# Redesigning a minibinder against a HIT domain-containing protein

The surface that this 94-residue minibinder covers on its target, a HIT domain-containing protein, is made mostly of loops, with a short helix near the N-terminus. It offers exposed hydrophobic side chains, a few charges and stretches of accessible backbone. All structures here are models, and every binding outcome is a prediction from a computed interface score rather than a measurement.

Target sequence: MNCIFCKIISGELPSARVWEDDKHLAIFDIFPNTKGMTLLLTKQHFDSDVFKMPVEDIKNLSVAAKILSEFLKRGLGVERVAMVMEGTGVNHAHIKMYPMHKGEREMEETKEIAFFNEYPGYISTQIGPKADFEELKKLAEEIKNKN

Starting binder: RRSLRRSADSAISALRALAREGDPRAQRILRALRAGDSSQLSAEDKRFLRELFADFDELLELDGGYDMYYSPRYGVYIVFTPDGDVEFFPFQPR

The binder meets this surface with four strands and its C-terminal loop. Each variant is built on and compared with the reference, the best design up to that point, which is initially the starting binder. All replacements are in the binder.

## 1. L62K

L62K is predicted to destabilize the complex. Leu62, on the first strand, rests against the target's Pro14, whereas the lysine variant cannot be placed reliably on the target. A proline ring offers a nonpolar surface and nothing to compensate a charge, which probably makes it a poor neighbour for lysine.

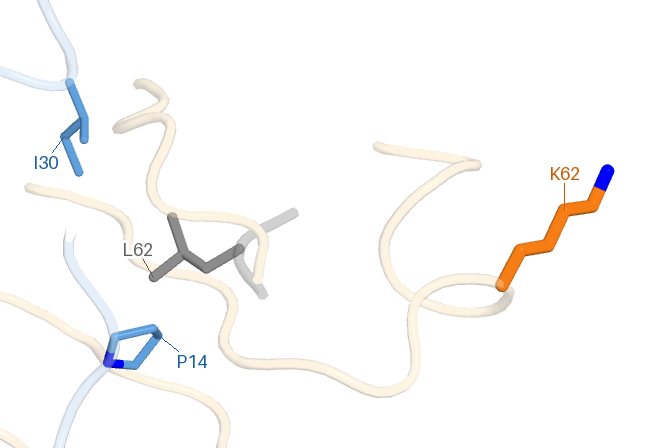
L62K laid onto the earlier design's pose near target Pro14 and Ile30, with the old side chain gray, the new one orange and target residues blue. Throughout, dashed lines are the polar contacts of just the one model drawn; the text follows the consensus of the predictions, so the two can differ.

## 2. L62Y, F89Y and Q92N

With L62Y, F89Y and Q92N together, predicted affinity decreases. In the reference, Leu62 covers target Pro14 and the loop residue Gln92 lies against target Asn91. Phe89, on the fourth strand, nestles among the target's Asn2, Cys3, Ile4, Lys7 and Leu13. The variant has no dependable binding geometry, and any of the three changes could be responsible.

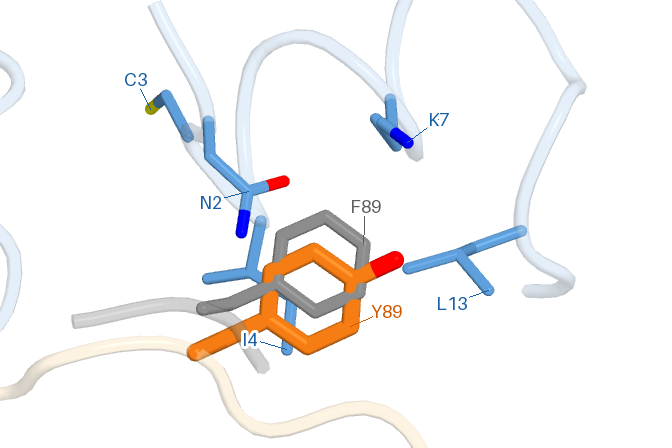
F89Y beside target Asn2, Cys3, Ile4, Lys7 and Leu13.

## 3. Y66R

Computed binding goes down with Y66R. Tyr66, on the second strand, lies over the target's Leu13 and Pro14 and hydrogen-bonds to the backbone of its Glu12. Arginine might seem a natural partner for that glutamate, yet no convincing complex emerges. A flexible, charged chain is presumably a poor substitute for a ring over these nonpolar residues.

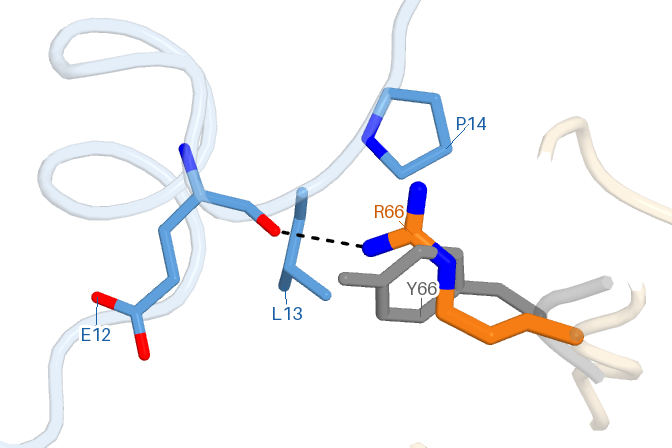
Y66R near target Glu12, Leu13 and Pro14.

## 4. V79T and F89L

The pair V79T and F89L is inferior by the score. Val79, on the third strand, only grazes target Leu13, while Phe89 fills the site between that leucine and the target's N-terminal residues. The variant's placement is uncertain. Leucine may underfill the site, although the polar threonine could also contribute.

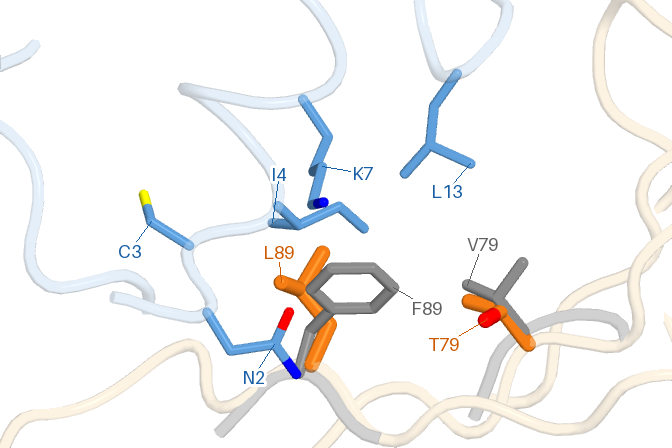
F89L and V79T laid onto the earlier design's pose, with target Asn2, Cys3, Ile4, Lys7 and Leu13.

## 5. L62V

L62V lowers predicted affinity. The binder again lacks a well-defined position, even though the new side chain is nonpolar and favors strands. Valine is shorter than leucine and may not reach target Pro14, so hydrophobicity alone appears insufficient here.

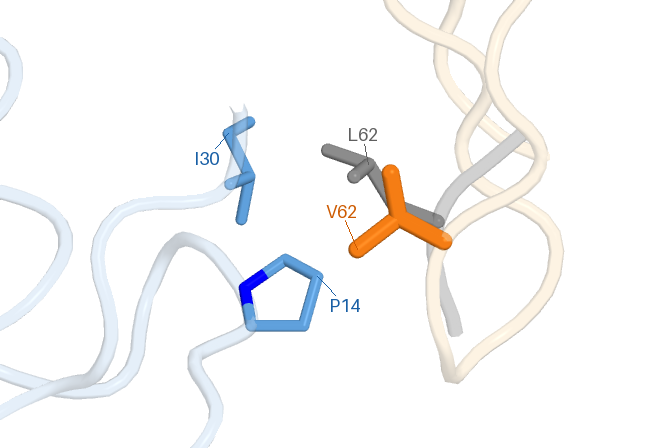
L62V with target Pro14 and Ile30.

## 6. Y66M, P90Q and F91W

Combining Y66M, P90Q and F91W is predicted to destabilize the complex. Methionine removes the ring that covers target Leu13 and Pro14. Binder Pro90 only brushes target Asn2, but Phe91, in the terminal loop, touches target Gly89 and pairs its backbone with target Asn91. With no trustworthy model of the bound variant, the effects cannot be separated.

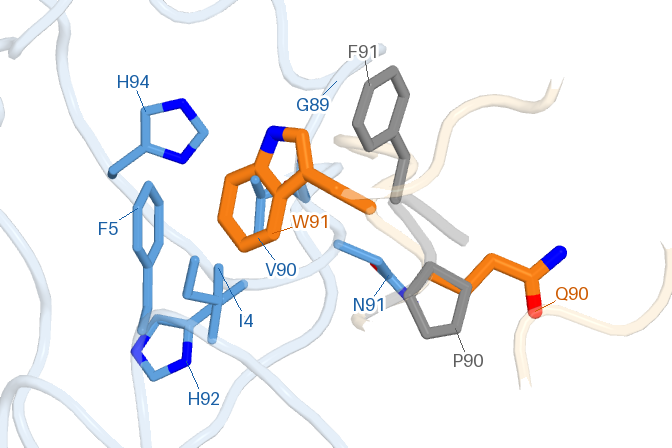
F91W and P90Q laid onto the earlier design's pose, near target residues including Ile4, Gly89, Val90 and Asn91.

## 7. Y66W

Y66W leaves computed binding about the same. Tryptophan still covers the target's Leu13 and Pro14, but gives up the hydrogen bond to the Glu12 backbone. Set beside the arginine result, this suggests that the aromatic face matters more than the hydroxyl. The starting binder remains the reference.

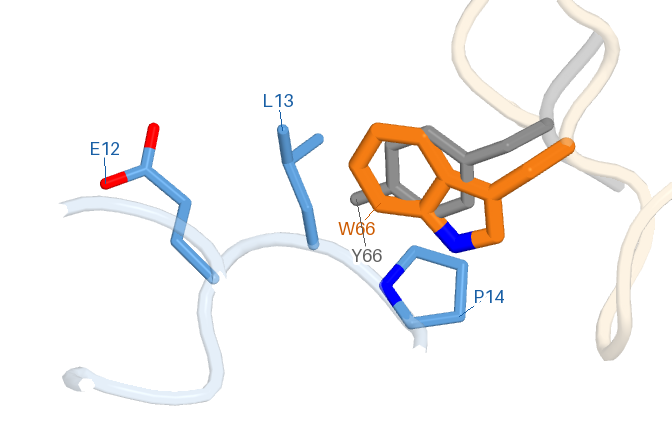
Y66W with target Glu12, Leu13 and Pro14.

## 8. F48L

Predicted affinity increases with F48L. Position 48 lies in the binder's third helix, and neither side chain makes a persistent contact with the target. The interface does not explain the gain, which may come from packing within the binder. This variant becomes the reference.

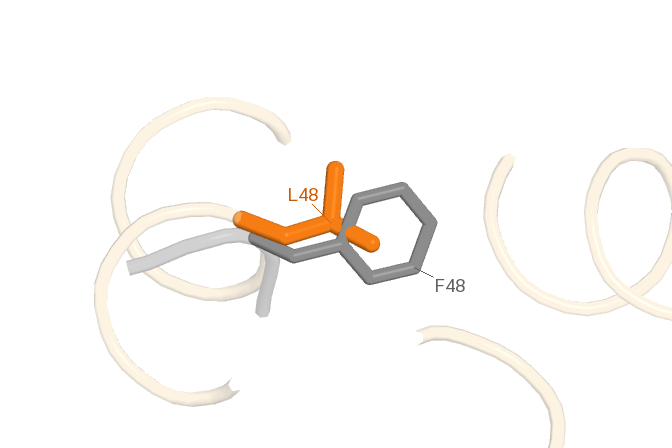
F48L, with no target residue close enough to draw.

## 9. M68L

M68L is predicted to stabilize the complex greatly. Met68, on the second strand, touches the target's Ile30, while leucine engages both Ile30 and Phe31. Branched and less flexible than methionine, it probably fits this hydrophobic pair more snugly and loses less freedom on binding. Leu68 joins Leu48 in the reference.

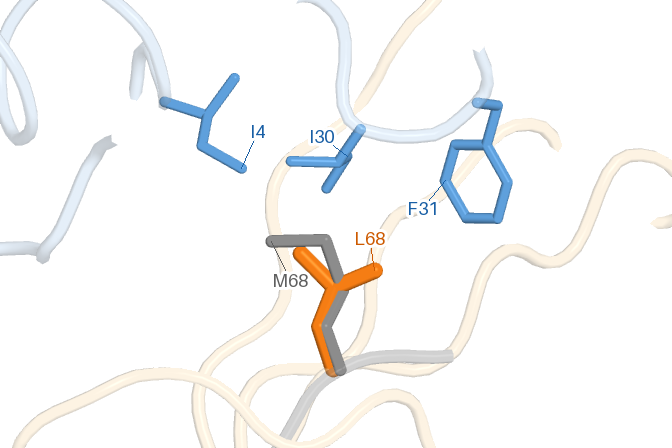
M68L among target Ile4, Ile30 and Phe31.

## 10. Y77F, E87Q and F88V

Together, Y77F, E87Q and F88V are superior by the score. Without its hydroxyl, the third-strand ring at 77 keeps target Ile4 and also reaches Phe31, a suitably nonpolar setting. On the fourth strand, Gln87 gives up the glutamate's salt bridge to target Lys7 and hydrogen bond to Asn2, and only skims Lys7, Glu12 and Leu13. Val88 preserves a backbone hydrogen bond to target Asn2, and binder Gly36 gains one.

Better hydrophobic packing may outweigh the lost salt bridge, though no replacement can take individual credit. All three are carried forward.

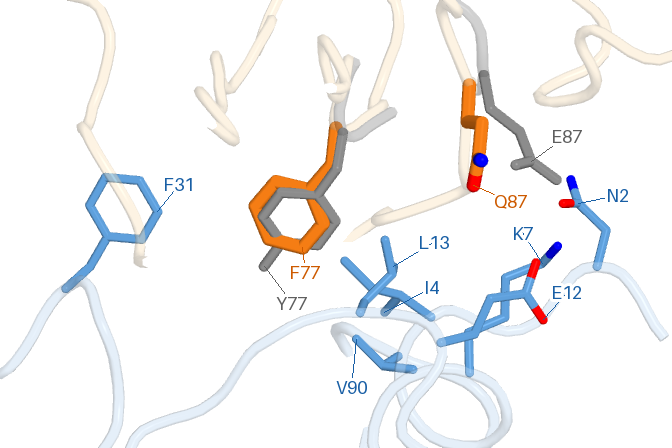
Y77F and E87Q, with target residues including Asn2, Ile4, Lys7, Glu12 and Phe31.

## 11. L62I, Q87A and Q92E

Computed binding goes down sharply with L62I, Q87A and Q92E. In the reference, Leu62 meets target Pro14, Gln87 is peripheral, and Gln92 forms a backbone hydrogen bond with target Gly89. The variant yields no credible docking arrangement. Isoleucine branches close to the backbone, as valine does, and may share its difficulty at 62, but the other changes remain suspects.

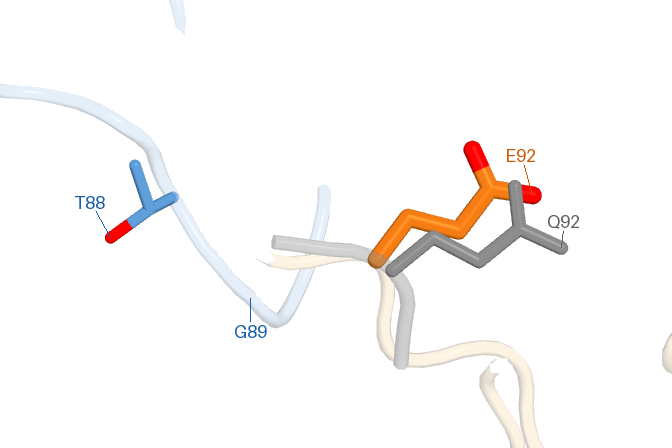
Q92E near target Thr88 and Gly89.

## 12. T81R and F91R

T81R with F91R increases predicted affinity. Thr81, on the third strand, has no lasting target contact, whereas the long arginine reaches a salt bridge with target Glu12. Phe91 lies against target Gly89 and Val90; Arg91 keeps the Gly89 contact and pairs its backbone with Val90, although its charge approaches the target's positive Lys96.

The new polar bonds plausibly outweigh that repulsion, but the arginines are not tested separately. Both enter the reference, in which Gln87 now also hydrogen-bonds to target Glu12.

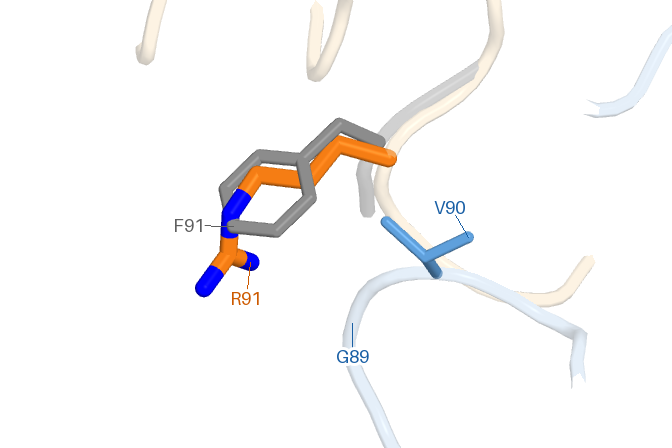
F91R beside target Gly89 and Val90.

## 13. Q87D, R91M and Q92P

The variant with Q87D, R91M and Q92P is inferior by the score. Asp87 loses the hydrogen bond to target Glu12, perhaps because it is shorter and shares that residue's charge. Met91 removes the like-charge approach to target Lys96, but it and Pro92 merely lean on the target's Gly89 loop, without the earlier backbone hydrogen bonds. Relieving the repulsion seems not to repay these losses.

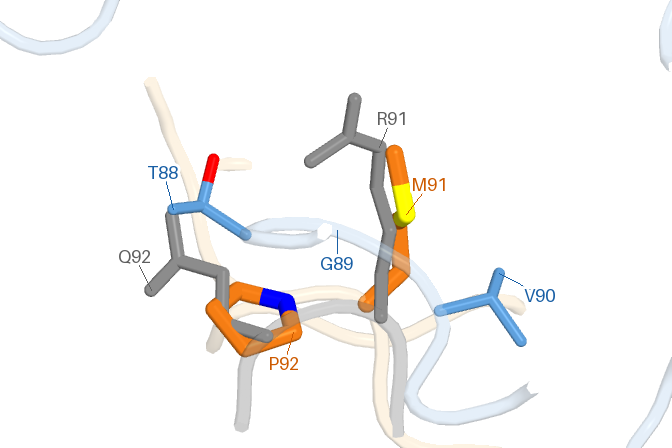
R91M and Q92P with target Thr88, Gly89 and Val90.

## 14. Y70L, Q87D and Q92P

Y70L, Q87D and Q92P together are predicted to destabilize the complex severely. Leu70, on the second strand, still touches target Phe31, though without tyrosine's aromatic face, and binder Phe77 shifts from Phe31 to target Val90. Asp87 again fails to bond to target Glu12. Pro92 lies along the target loop from Thr88 to Asn91 but lacks the backbone bond to Gly89. Several interactions change at once, so the cost of Y70L itself is unknown.

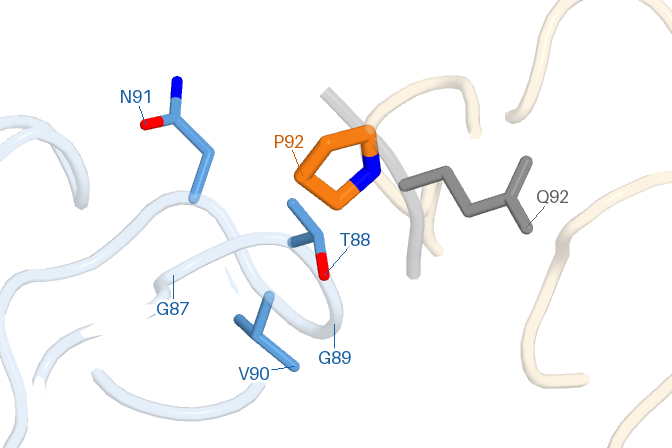
Q92P along the target loop from Gly87 to Asn91.

## 15. R81K, F89Y and Q92E

Predicted affinity decreases steeply with R81K, F89Y and Q92E. Lys81 maintains the salt bridge to target Glu12. Tyr89 keeps most of phenylalanine's neighbours but loses target Cys3, and its hydroxyl may be awkward in that close-packed site. Glu92 loses the backbone bond to target Gly89 and only brushes the loop, while binder Phe77 again leaves target Phe31. The changes at 89 and 92 look the likelier causes, though neither is isolated.

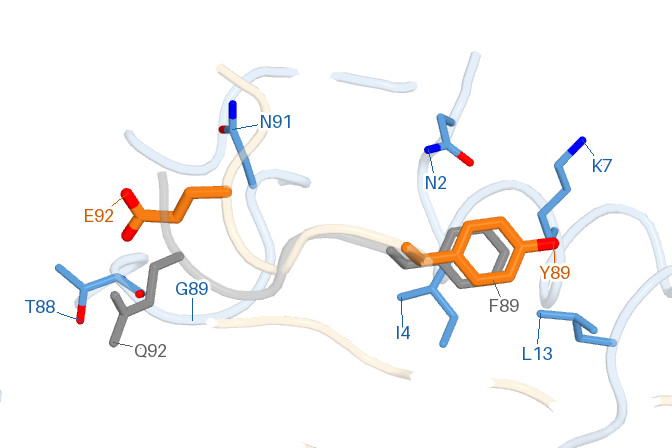
F89Y and Q92E, with target residues including Ile4, Lys7, Leu13, Thr88 and Gly89.

## 16. L33I

With L33I, computed binding goes down a long way. Neither side chain at this position in the second helix holds a contact with the target, so there is no direct explanation. Elsewhere, binder Phe77 trades target Phe31 for Val90, and binder Val79 settles against target Leu13. Isoleucine is less comfortable in helices than leucine and may disturb the packing that supports the strands.

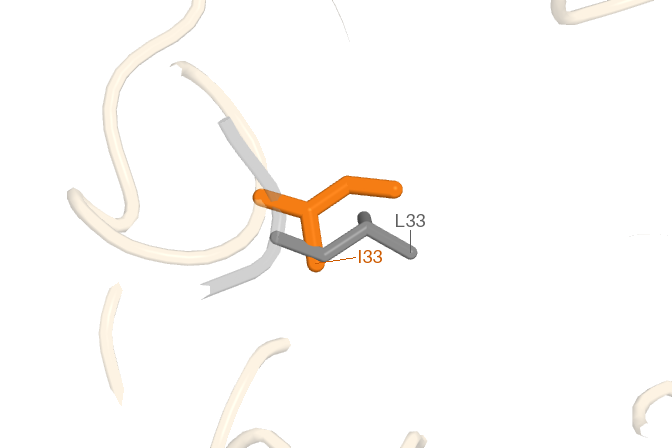
L33I, with no target residue near enough to be shown.

## 17. Q92P

Q92P alone is predicted to destabilize the complex greatly. Proline touches the target's Thr88, Val90 and Asn91, but the backbone hydrogen bond to Gly89 disappears. Having no amide hydrogen and a constrained backbone, it probably cannot pair with this loop as glutamine does. It may therefore contribute to variants 13 and 14, although the smaller loss in variant 13 shows that context matters.

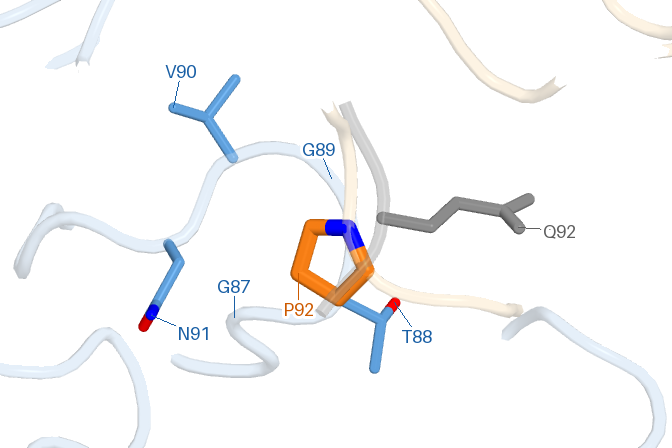
Q92P with target Gly87, Thr88, Gly89, Val90 and Asn91.

## The resulting design

The best design is variant 12, which carries F48L, M68L, Y77F, T81R, E87Q, F88V and F91R. Its interface is modelled with confidence, and its predicted affinity is far above that of the starting binder.

Final binder: RRSLRRSADSAISALRALAREGDPRAQRILRALRAGDSSQLSAEDKRLLRELFADFDELLELDGGYDLYYSPRYGVFIVFRPDGDVQVFPRQPR

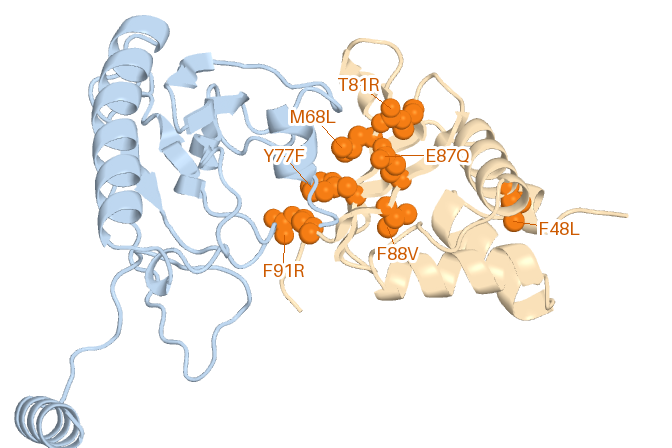
The whole final complex, with the target pale blue, the binder pale orange and side chains that differ from the start as orange spheres.

## What this target wants from a binder

The predictions favor closely fitted hydrophobic side chains across the binder's strands. The target's Ile30 and Phe31 are covered by Leu60, Leu68, Tyr70 and Phe77, with leucine at 68 the clearest single gain. Target Leu13 and Pro14 suit an aromatic residue at 66, either tyrosine or tryptophan, with leucine at 62 beside the proline. Phenylalanine at 89 fills the site around target Ile4, and both alternatives appear only in combinations that score lower.

Around this core, the favored design meets target Glu12 with Arg81 and Gln87, and holds target Asn2 through the backbones of Gly36 and Val88. Arg91 and Gln92 pair their backbones with the target's Val90 and Gly89. Away from the interface, leucine is preferred at both 33 and 48.

The predictions argue against lysine or valine at 62, arginine at 66, isoleucine at 33 and proline at 92. Aspartate at 87 and glutamate at 92 also warrant caution, though they are seen only alongside other replacements.